The binder covered a largely hydrophobic patch on a type II secretion system protein from Enterobacteriaceae, where a helix lies beside the exposed edge of a beta sheet. All structures and effects described here came from computational prediction, and none was measured.

Target sequence: MVTGMALAMVLFTSLTVHAALNQQDQLSALETAVKIYDAMLGSGAAADARWETPKQLKDISDPVIPGNKLHVLEYTVMDPANGAYQRIHVLVNVDGGVAGAEIIYAGR

Starting minibinder, 86 residues: SFEEAAEELFFAAIKIALNKTQRLIKEAVEEAGGDEGVLSDKPRLYIYMLTPAPGDKNLNSVKFFVIYEVAGKRLVEILRKSDLDQ

Structure prediction before any mutation:
Amino acid sequence: MVTGMALAMVLFTSLTVHAALNQQDQLSALETAVKIYDAMLGSGAAADARWETPKQLKDISDPVIPGNKLHVLEYTVMDPANGAYQRIHVLVNVDGGVAGAEIIYAGR
Amino acid sequence: SFEEAAEELFFAAIKIALNKTQRLIKEAVEEAGGDEGVLSDKPRLYIYMLTPAPGDKNLNSVKFFVIYEVAGKRLVEILRKSDLDQ
Repeated sequence: MVTGMALAMVLFTSLTVHAALNQQDQLSALETAVKIYDAMLGSGAAADARWETPKQLKDISDPVIPGNKLHVLEYTVMDPANGAYQRIHVLVNVDGGVAGAEIIYAGR
Repeated sequence: SFEEAAEELFFAAIKIALNKTQRLIKEAVEEAGGDEGVLSDKPRLYIYMLTPAPGDKNLNSVKFFVIYEVAGKRLVEILRKSDLDQ
């Protein structure tokens, strides 16, 4: 949080383009990303991994409900033992609640 | 609750889709004679929860729209509760 003033300025600019996520949806999205990472690498892997600060990307159109937008949270997570990383997007309904995920196999 | 049960289905779908993605990756490399260069476009997995209309609490209406992008190929499927209970 201490380094947040300059980073908050960049994130604030991004958030003024996209609707802000409430705290419950942020916690649900993180829980989802953690469970995905554990499913990929084994139980407990997320606890030992190095997680970058999450980024909120530009909203995307809901592929199922025309006209609906989804918030996109990007998690980048690295296995410190080998430097391999994964990129996970958690999709959140504007009304709240996790709506899906995108998993990008970045590997290293 | 319905929300808890739907969340359990979501994670079951994720596990199935992750396992299938790994099979598709392995198959693509094998088809290329072991050349992992076919994965230069990183594999991607997309999972969207298709919930029923607001107020509909029927778990059999919950579906997952899944897209696999591996080695230049795209596969689309829908996973239903019956696909996830096994």

The binder's first helix laid Phe11, Ile14 and Leu18 along the target helix, between the target's Thr32 and Met40. Alongside it, binder residues 43 to 49 formed backbone hydrogen bonds with the target's edge strand, Ala99 to Tyr105. Each step mutated the running best, initially this design, and mutations were carried forward only where stated.

## Step 1: Tyr46 and Met49

Changing tyrosine 46 to arginine and methionine 49 to proline was predicted to destabilize the complex. Arg46 still rested on the target's Glu102, but proline, which has no amide hydrogen, lost the backbone bond to the target's Ala99. The binder's Phe10 also left target Val98. With nothing gained in return, these losses may explain the decline.

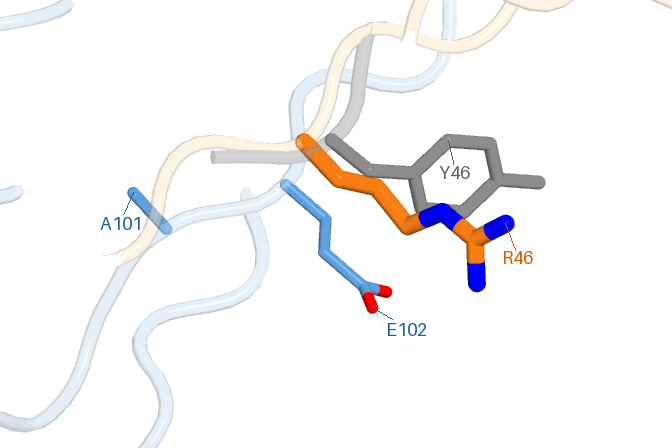
Tyrosine 46 to arginine near Ala101 and Glu102, with the old side chain gray, the new one orange and target residues blue. These views use one predicted model apiece and draw its polar contacts as dashes; the text goes by what most predictions agree on, which may be fewer bonds.

## Step 2: Phe10, Phe11 and Pro43

Together, phenylalanine 10 to aspartate, phenylalanine 11 to leucine and proline 43 to glycine were predicted to diminish binding sharply. The binder could no longer be placed reliably. Phe10 had covered the target's Val98 and Gly100, probably a poor setting for a charge, though the other mutations may have contributed.

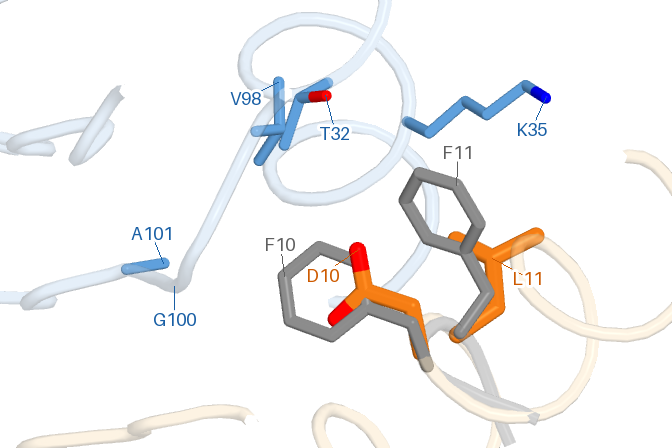
Phenylalanine 10 to aspartate and phenylalanine 11 to leucine, overlaid on the earlier pose near target Thr32, Lys35 and Val98.

## Step 3: Lys42 and Leu45

Mutating lysine 42 to histidine and leucine 45 to phenylalanine was predicted to diminish binding. His42 made a hydrogen bond to the backbone of the target's Tyr105, and Phe45 reached that residue while keeping its hold on target Ile103. These apparent gains did not explain the outcome.

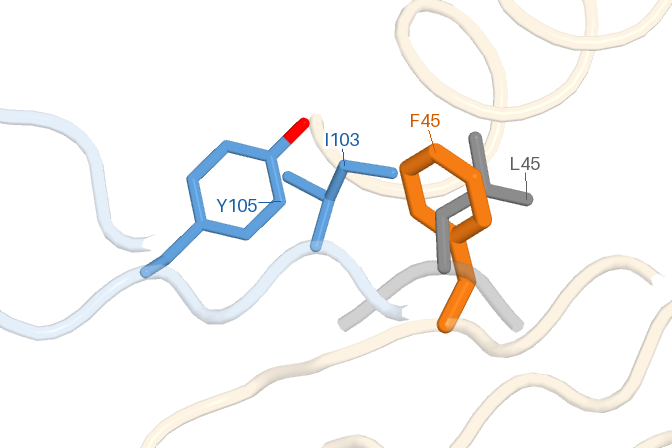
Leucine 45 to phenylalanine beside target Ile103 and Tyr105.

## Step 4: Ile14, Ile47 and Tyr48

Severe destabilization was predicted for isoleucine 14 to serine, isoleucine 47 to leucine and tyrosine 48 to phenylalanine. No dependable arrangement emerged. Small, polar serine may have failed to cover the target's Ile36 as isoleucine had, but it was not tested alone.

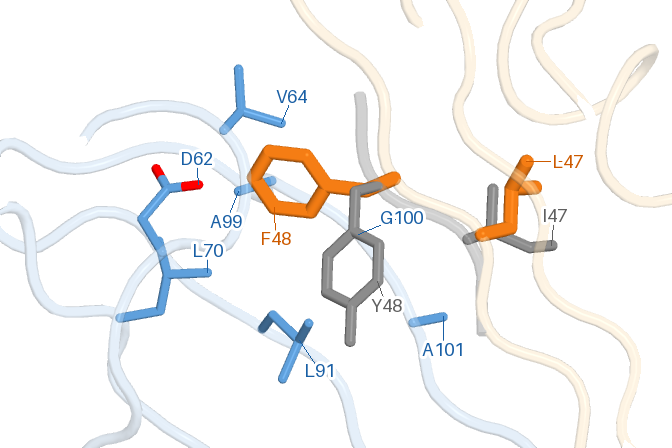
Tyrosine 48 to phenylalanine and isoleucine 47 to leucine, overlaid on the earlier pose near target Val64, Leu91 and Ala101.

## Step 5: Ile14 and Lys15

Isoleucine 14 to methionine with lysine 15 to tryptophan was predicted to diminish binding greatly. Met14 touched the target's Ile103 as well as Ile36, and Trp15 settled on target Ala39, which lysine had only grazed. The contacts offered no clear cause.

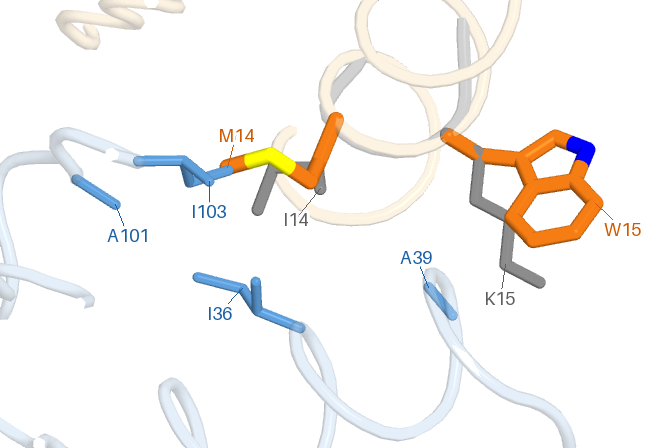
Isoleucine 14 to methionine and lysine 15 to tryptophan near target Ile36, Ala39 and Ile103.

## Step 6: Glu7, Phe11 and Lys15

Glutamate 7 to valine, phenylalanine 11 to glutamate and lysine 15 to phenylalanine were predicted to destabilize the complex strongly, leaving its geometry uncertain. One negative charge near the target's Glu31 disappeared, but another replaced the ring lying on target Thr32 and Lys35, plausibly a costly trade.

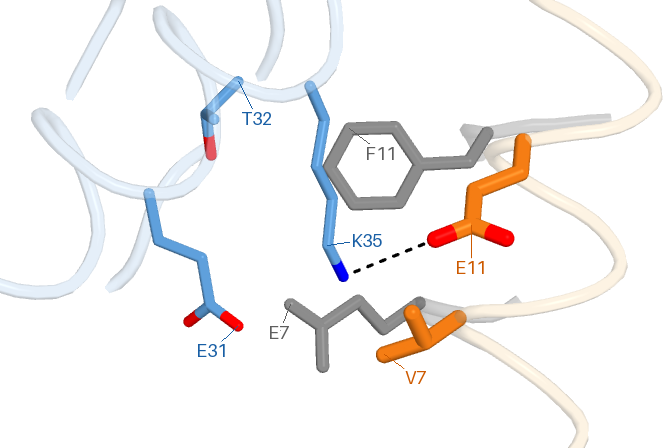
Phenylalanine 11 to glutamate and glutamate 7 to valine near target Glu31, Thr32 and Lys35.

## Step 7: Glu7, Leu18 and Arg44

Predicted binding diminished steeply with glutamate 7 to histidine, leucine 18 to lysine and arginine 44 to lysine. The new contacts could not be trusted. Leu18 had sat on the target's Ala39 and Met40, a nonpolar surface that may not accommodate lysine's charge.

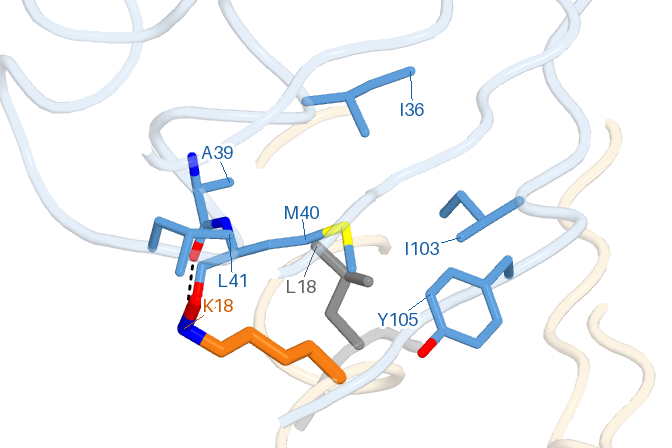
Leucine 18 to lysine near target Ala39, Met40 and Leu41.

## Step 8: Phe10, Thr21 and Tyr46

The combination of phenylalanine 10 to methionine, threonine 21 to isoleucine and tyrosine 46 to arginine was predicted to destabilize the complex. On the target, Met10 kept Val98 but exchanged Gly100 for Ala99, while the other two positions kept their partners. A flat ring may cover glycine's exposed backbone better than a flexible chain.

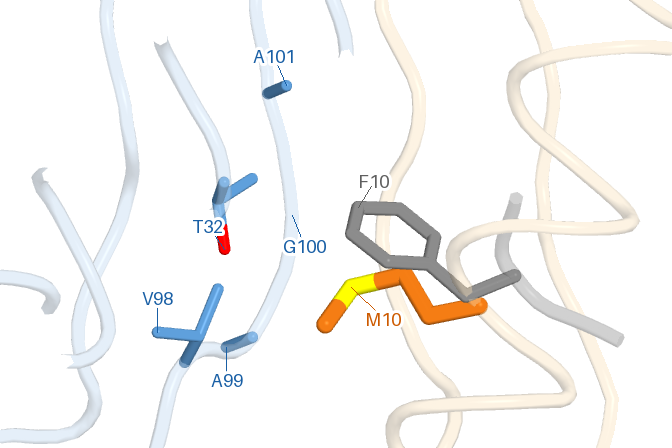
Phenylalanine 10 to methionine beside target Val98, Ala99 and Gly100.

## Step 9: Phe10, Leu18 and Met49

Changing phenylalanine 10 to lysine, leucine 18 to lysine and methionine 49 to glutamine was predicted to diminish binding drastically. The binder found no convincing placement. As in steps 2 and 7, putting charges where nonpolar side chains had met the target was a likely contributor.

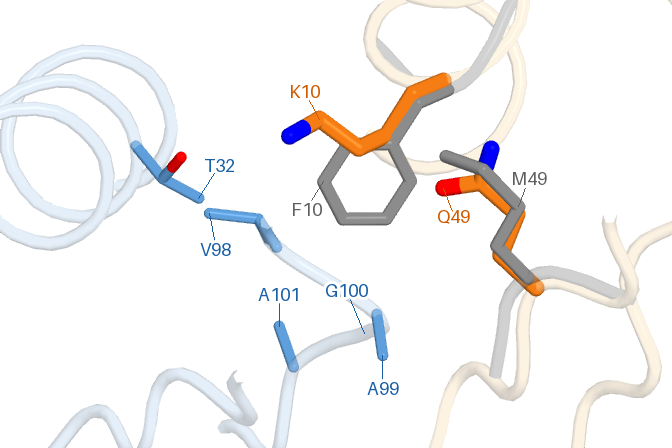
Phenylalanine 10 to lysine and methionine 49 to glutamine, overlaid on the earlier pose near target Val98, Ala99 and Gly100.

## Step 10: Lys15 and Leu45

Lysine 15 to tyrosine and leucine 45 to tyrosine were predicted to destabilize the complex greatly, with no reliable structure to inspect. Leu45 had nestled against the target's Ile103, where a larger ring with a hydroxyl may fit poorly. Extra bulk near target Ala39 could also have mattered.

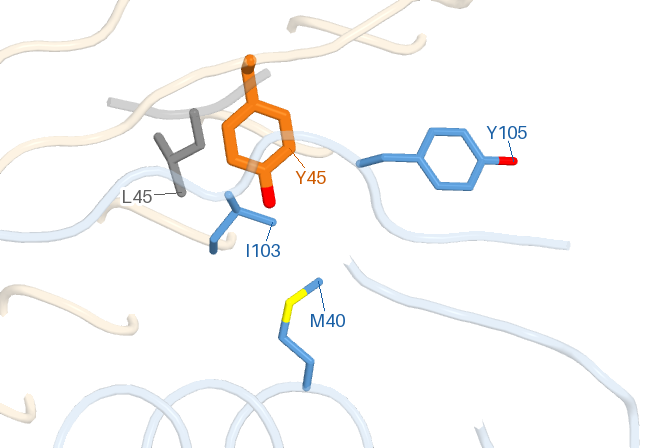
Leucine 45 to tyrosine near target Met40, Ile103 and Tyr105.

## Step 11: Phe11, Arg44 and Leu45

Greatly diminished binding was predicted for phenylalanine 11 to tyrosine, arginine 44 to threonine and leucine 45 to phenylalanine. The binder's position became doubtful. Threonine could not reproduce arginine's salt bridge to the target's Glu102, and position 45 again carried a ring, but the effects could not be separated.

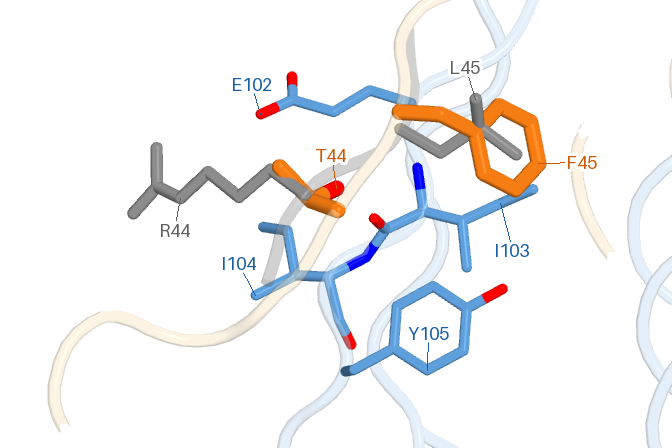
Leucine 45 to phenylalanine and arginine 44 to threonine, overlaid on the earlier pose along target Glu102 to Tyr105.

## Step 12: Ile47 and Thr51

Isoleucine 47 to valine and threonine 51 to proline were predicted to boost binding greatly. Val47 kept the backbone bond to the target's Ala101, while Pro51 met target Ile65, where threonine had lacked a steady partner. The binder's Tyr48 also reached target Glu102. Proline may have stiffened the loop while adding nonpolar contact, although the smaller valine could share the credit. Both mutations entered the running best.

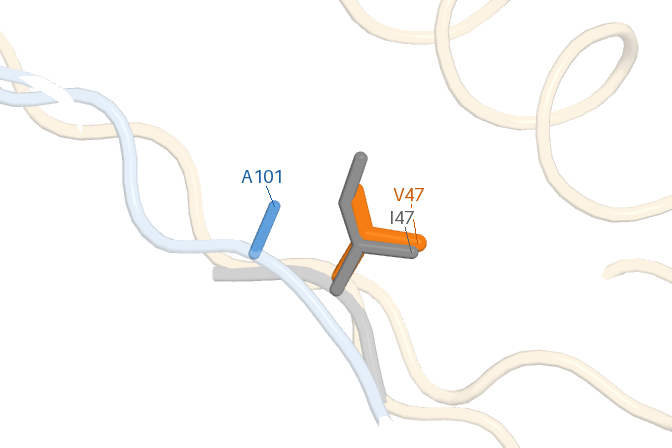
Isoleucine 47 to valine beside target Ala101.

## Step 13: Arg44 and Tyr46

Mutating arginine 44 to proline and tyrosine 46 to phenylalanine was predicted to destabilize the complex. Phe46 stayed against the target's Glu102, but Pro44 gave up target Ile104 and only brushed the neighboring Ile103. Proline's constrained backbone probably suited this strand position poorly.

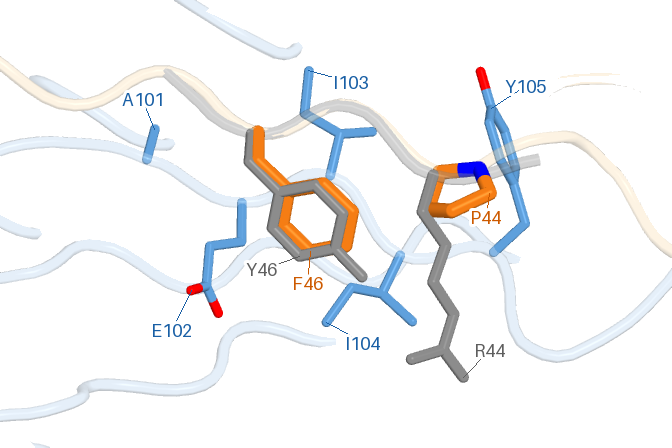
Tyrosine 46 to phenylalanine and arginine 44 to proline near target Glu102, Ile103 and Ile104.

## Step 14: Ile25, Pro51 and Phe65

Isoleucine 25 to phenylalanine, proline 51 to arginine and phenylalanine 65 to isoleucine were predicted to diminish binding. Arg51 left the target's Ile65 for its Asn93 and a salt bridge with its Asp95. Binder position 65 loosened its contact with target Val64, and Phe25 found no steady partner. The new charge pair apparently did not repay the lost hydrophobic packing.

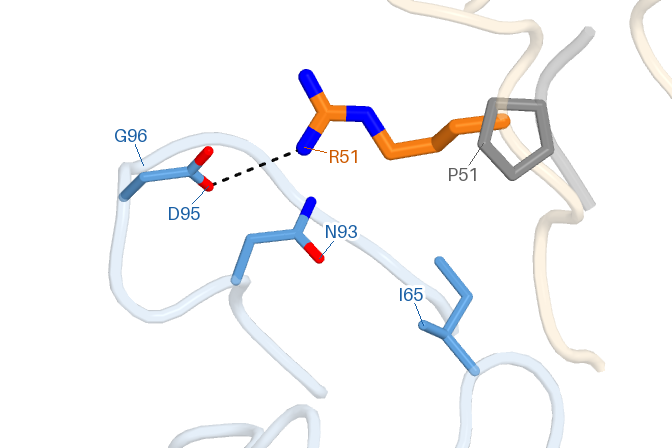
Proline 51 to arginine near target Ile65, Asn93 and Asp95.

## Step 15: Phe11 and Lys42

Phenylalanine 11 to tyrosine with lysine 42 to isoleucine left predicted binding essentially unchanged. Tyr11 preserved the ring's contacts with the target's Thr32 and Lys35 and added a hydrogen bond to that threonine. Ile42 sat more closely on target Tyr105, but the additions brought no net benefit.

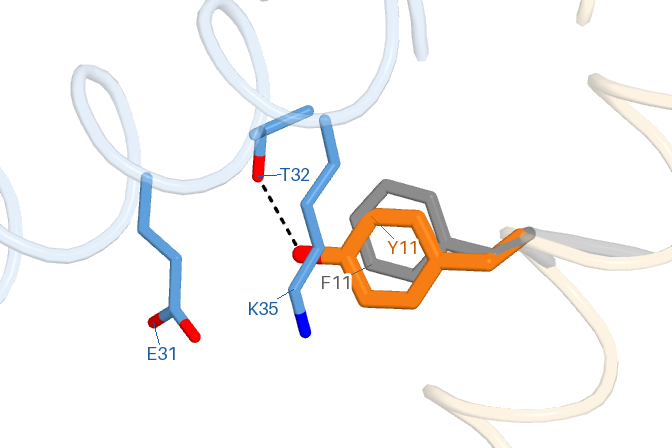
Phenylalanine 11 to tyrosine near target Glu31, Thr32 and Lys35.

## Step 16: Glu7, Leu18 and Phe65

Glutamate 7 to methionine, leucine 18 to tyrosine and phenylalanine 65 to leucine were predicted to stabilize the complex. Met7 removed a like charge near the target's Glu31 and took over target Val98 from the binder's Phe10. Position 18 shifted from the target's Ala39 and Met40 to its Met40 and Leu41, while Leu65 only skimmed target Val64. Less repulsion and closer helix packing may both have helped. All three mutations joined the running best.

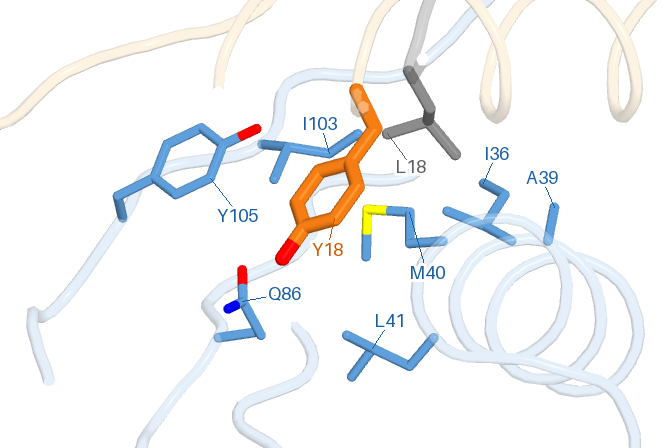
Leucine 18 to tyrosine near target Ala39, Met40 and Leu41.

## Step 17: Phe11, Tyr46 and Met49

Predicted stability held about level with phenylalanine 11 to tyrosine, tyrosine 46 to arginine and methionine 49 to proline. The backbone bond to the target's Ala99 vanished, as did the contact between binder Pro51 and target Ile65. Unlike in step 1, however, the binder's Arg46 and Arg44 both gained salt bridges to target Glu102, perhaps compensating.

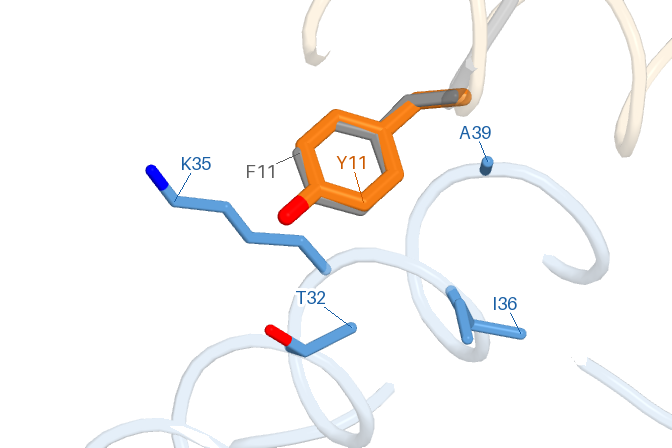
Phenylalanine 11 to tyrosine beside target Lys35 and Ile36.

## Step 18: Phe11, Gly37 and Lys42

Little change in binding was predicted for phenylalanine 11 to tyrosine, glycine 37 to aspartate and lysine 42 to isoleucine. Tyr11 lost the target's Thr32 but kept its Lys35 and Ile36. Ile42 touched target Tyr105 as lysine had, and position 37 still made no lasting contact.

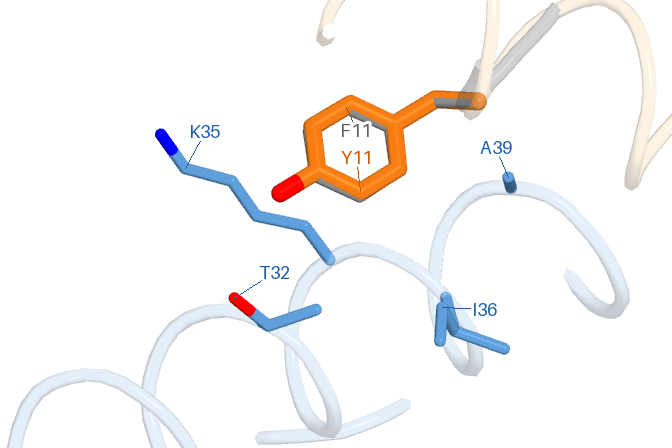
Phenylalanine 11 to tyrosine near target Thr32, Lys35, Ile36 and Ala39.

## What the target favored

The best design came from step 16 and was predicted to bind far better than the start. It carried Met7, Tyr18, Val47, Pro51 and Leu65.

Final sequence: SFEEAAMELFFAAIKIAYNKTQRLIKEAVEEAGGDEGVLSDKPRLYVYMLPPAPGDKNLNSVKFLVIYEVAGKRLVEILRKSDLDQ

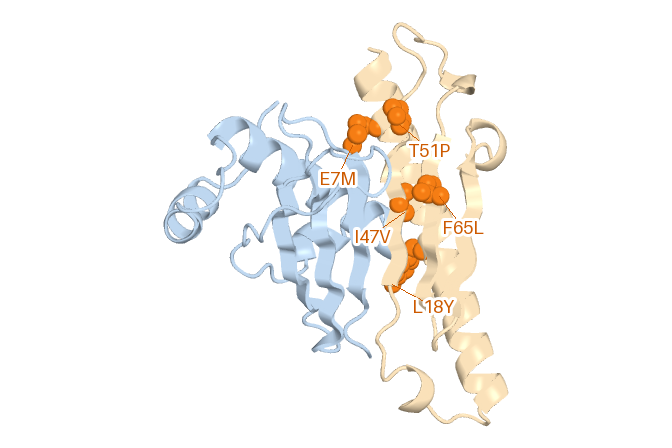
The final complex, with the target pale blue, the binder pale orange and side chains that differ from the start as orange spheres.

The predictions favored an uncharged, largely hydrophobic face on the binder's helix. That meant methionine at 7 against target Val98, phenylalanine at 10 over target Gly100, and phenylalanine or tyrosine at 11 against target Lys35. Isoleucine at 14 covered target Ile36, and leucine or tyrosine at 18 met target Met40.

Along the sheet edge, they favored backbone pairing from binder positions 43, 45, 47 and 49, with compact aliphatic side chains at 45 and 47. Arg44 and Tyr46 lay across the target's Ile104 and Glu102, while Tyr48 and Pro51 reached the target loop from Pro63 to Ile65.

They disfavored designs with charges at binder positions 10, 11 or 18, replacements for Ile14 or Arg44, or aromatic rings at 15 or 45, even when new contacts appeared. Because the mutations always came in groups, each of these preferences remained an inference.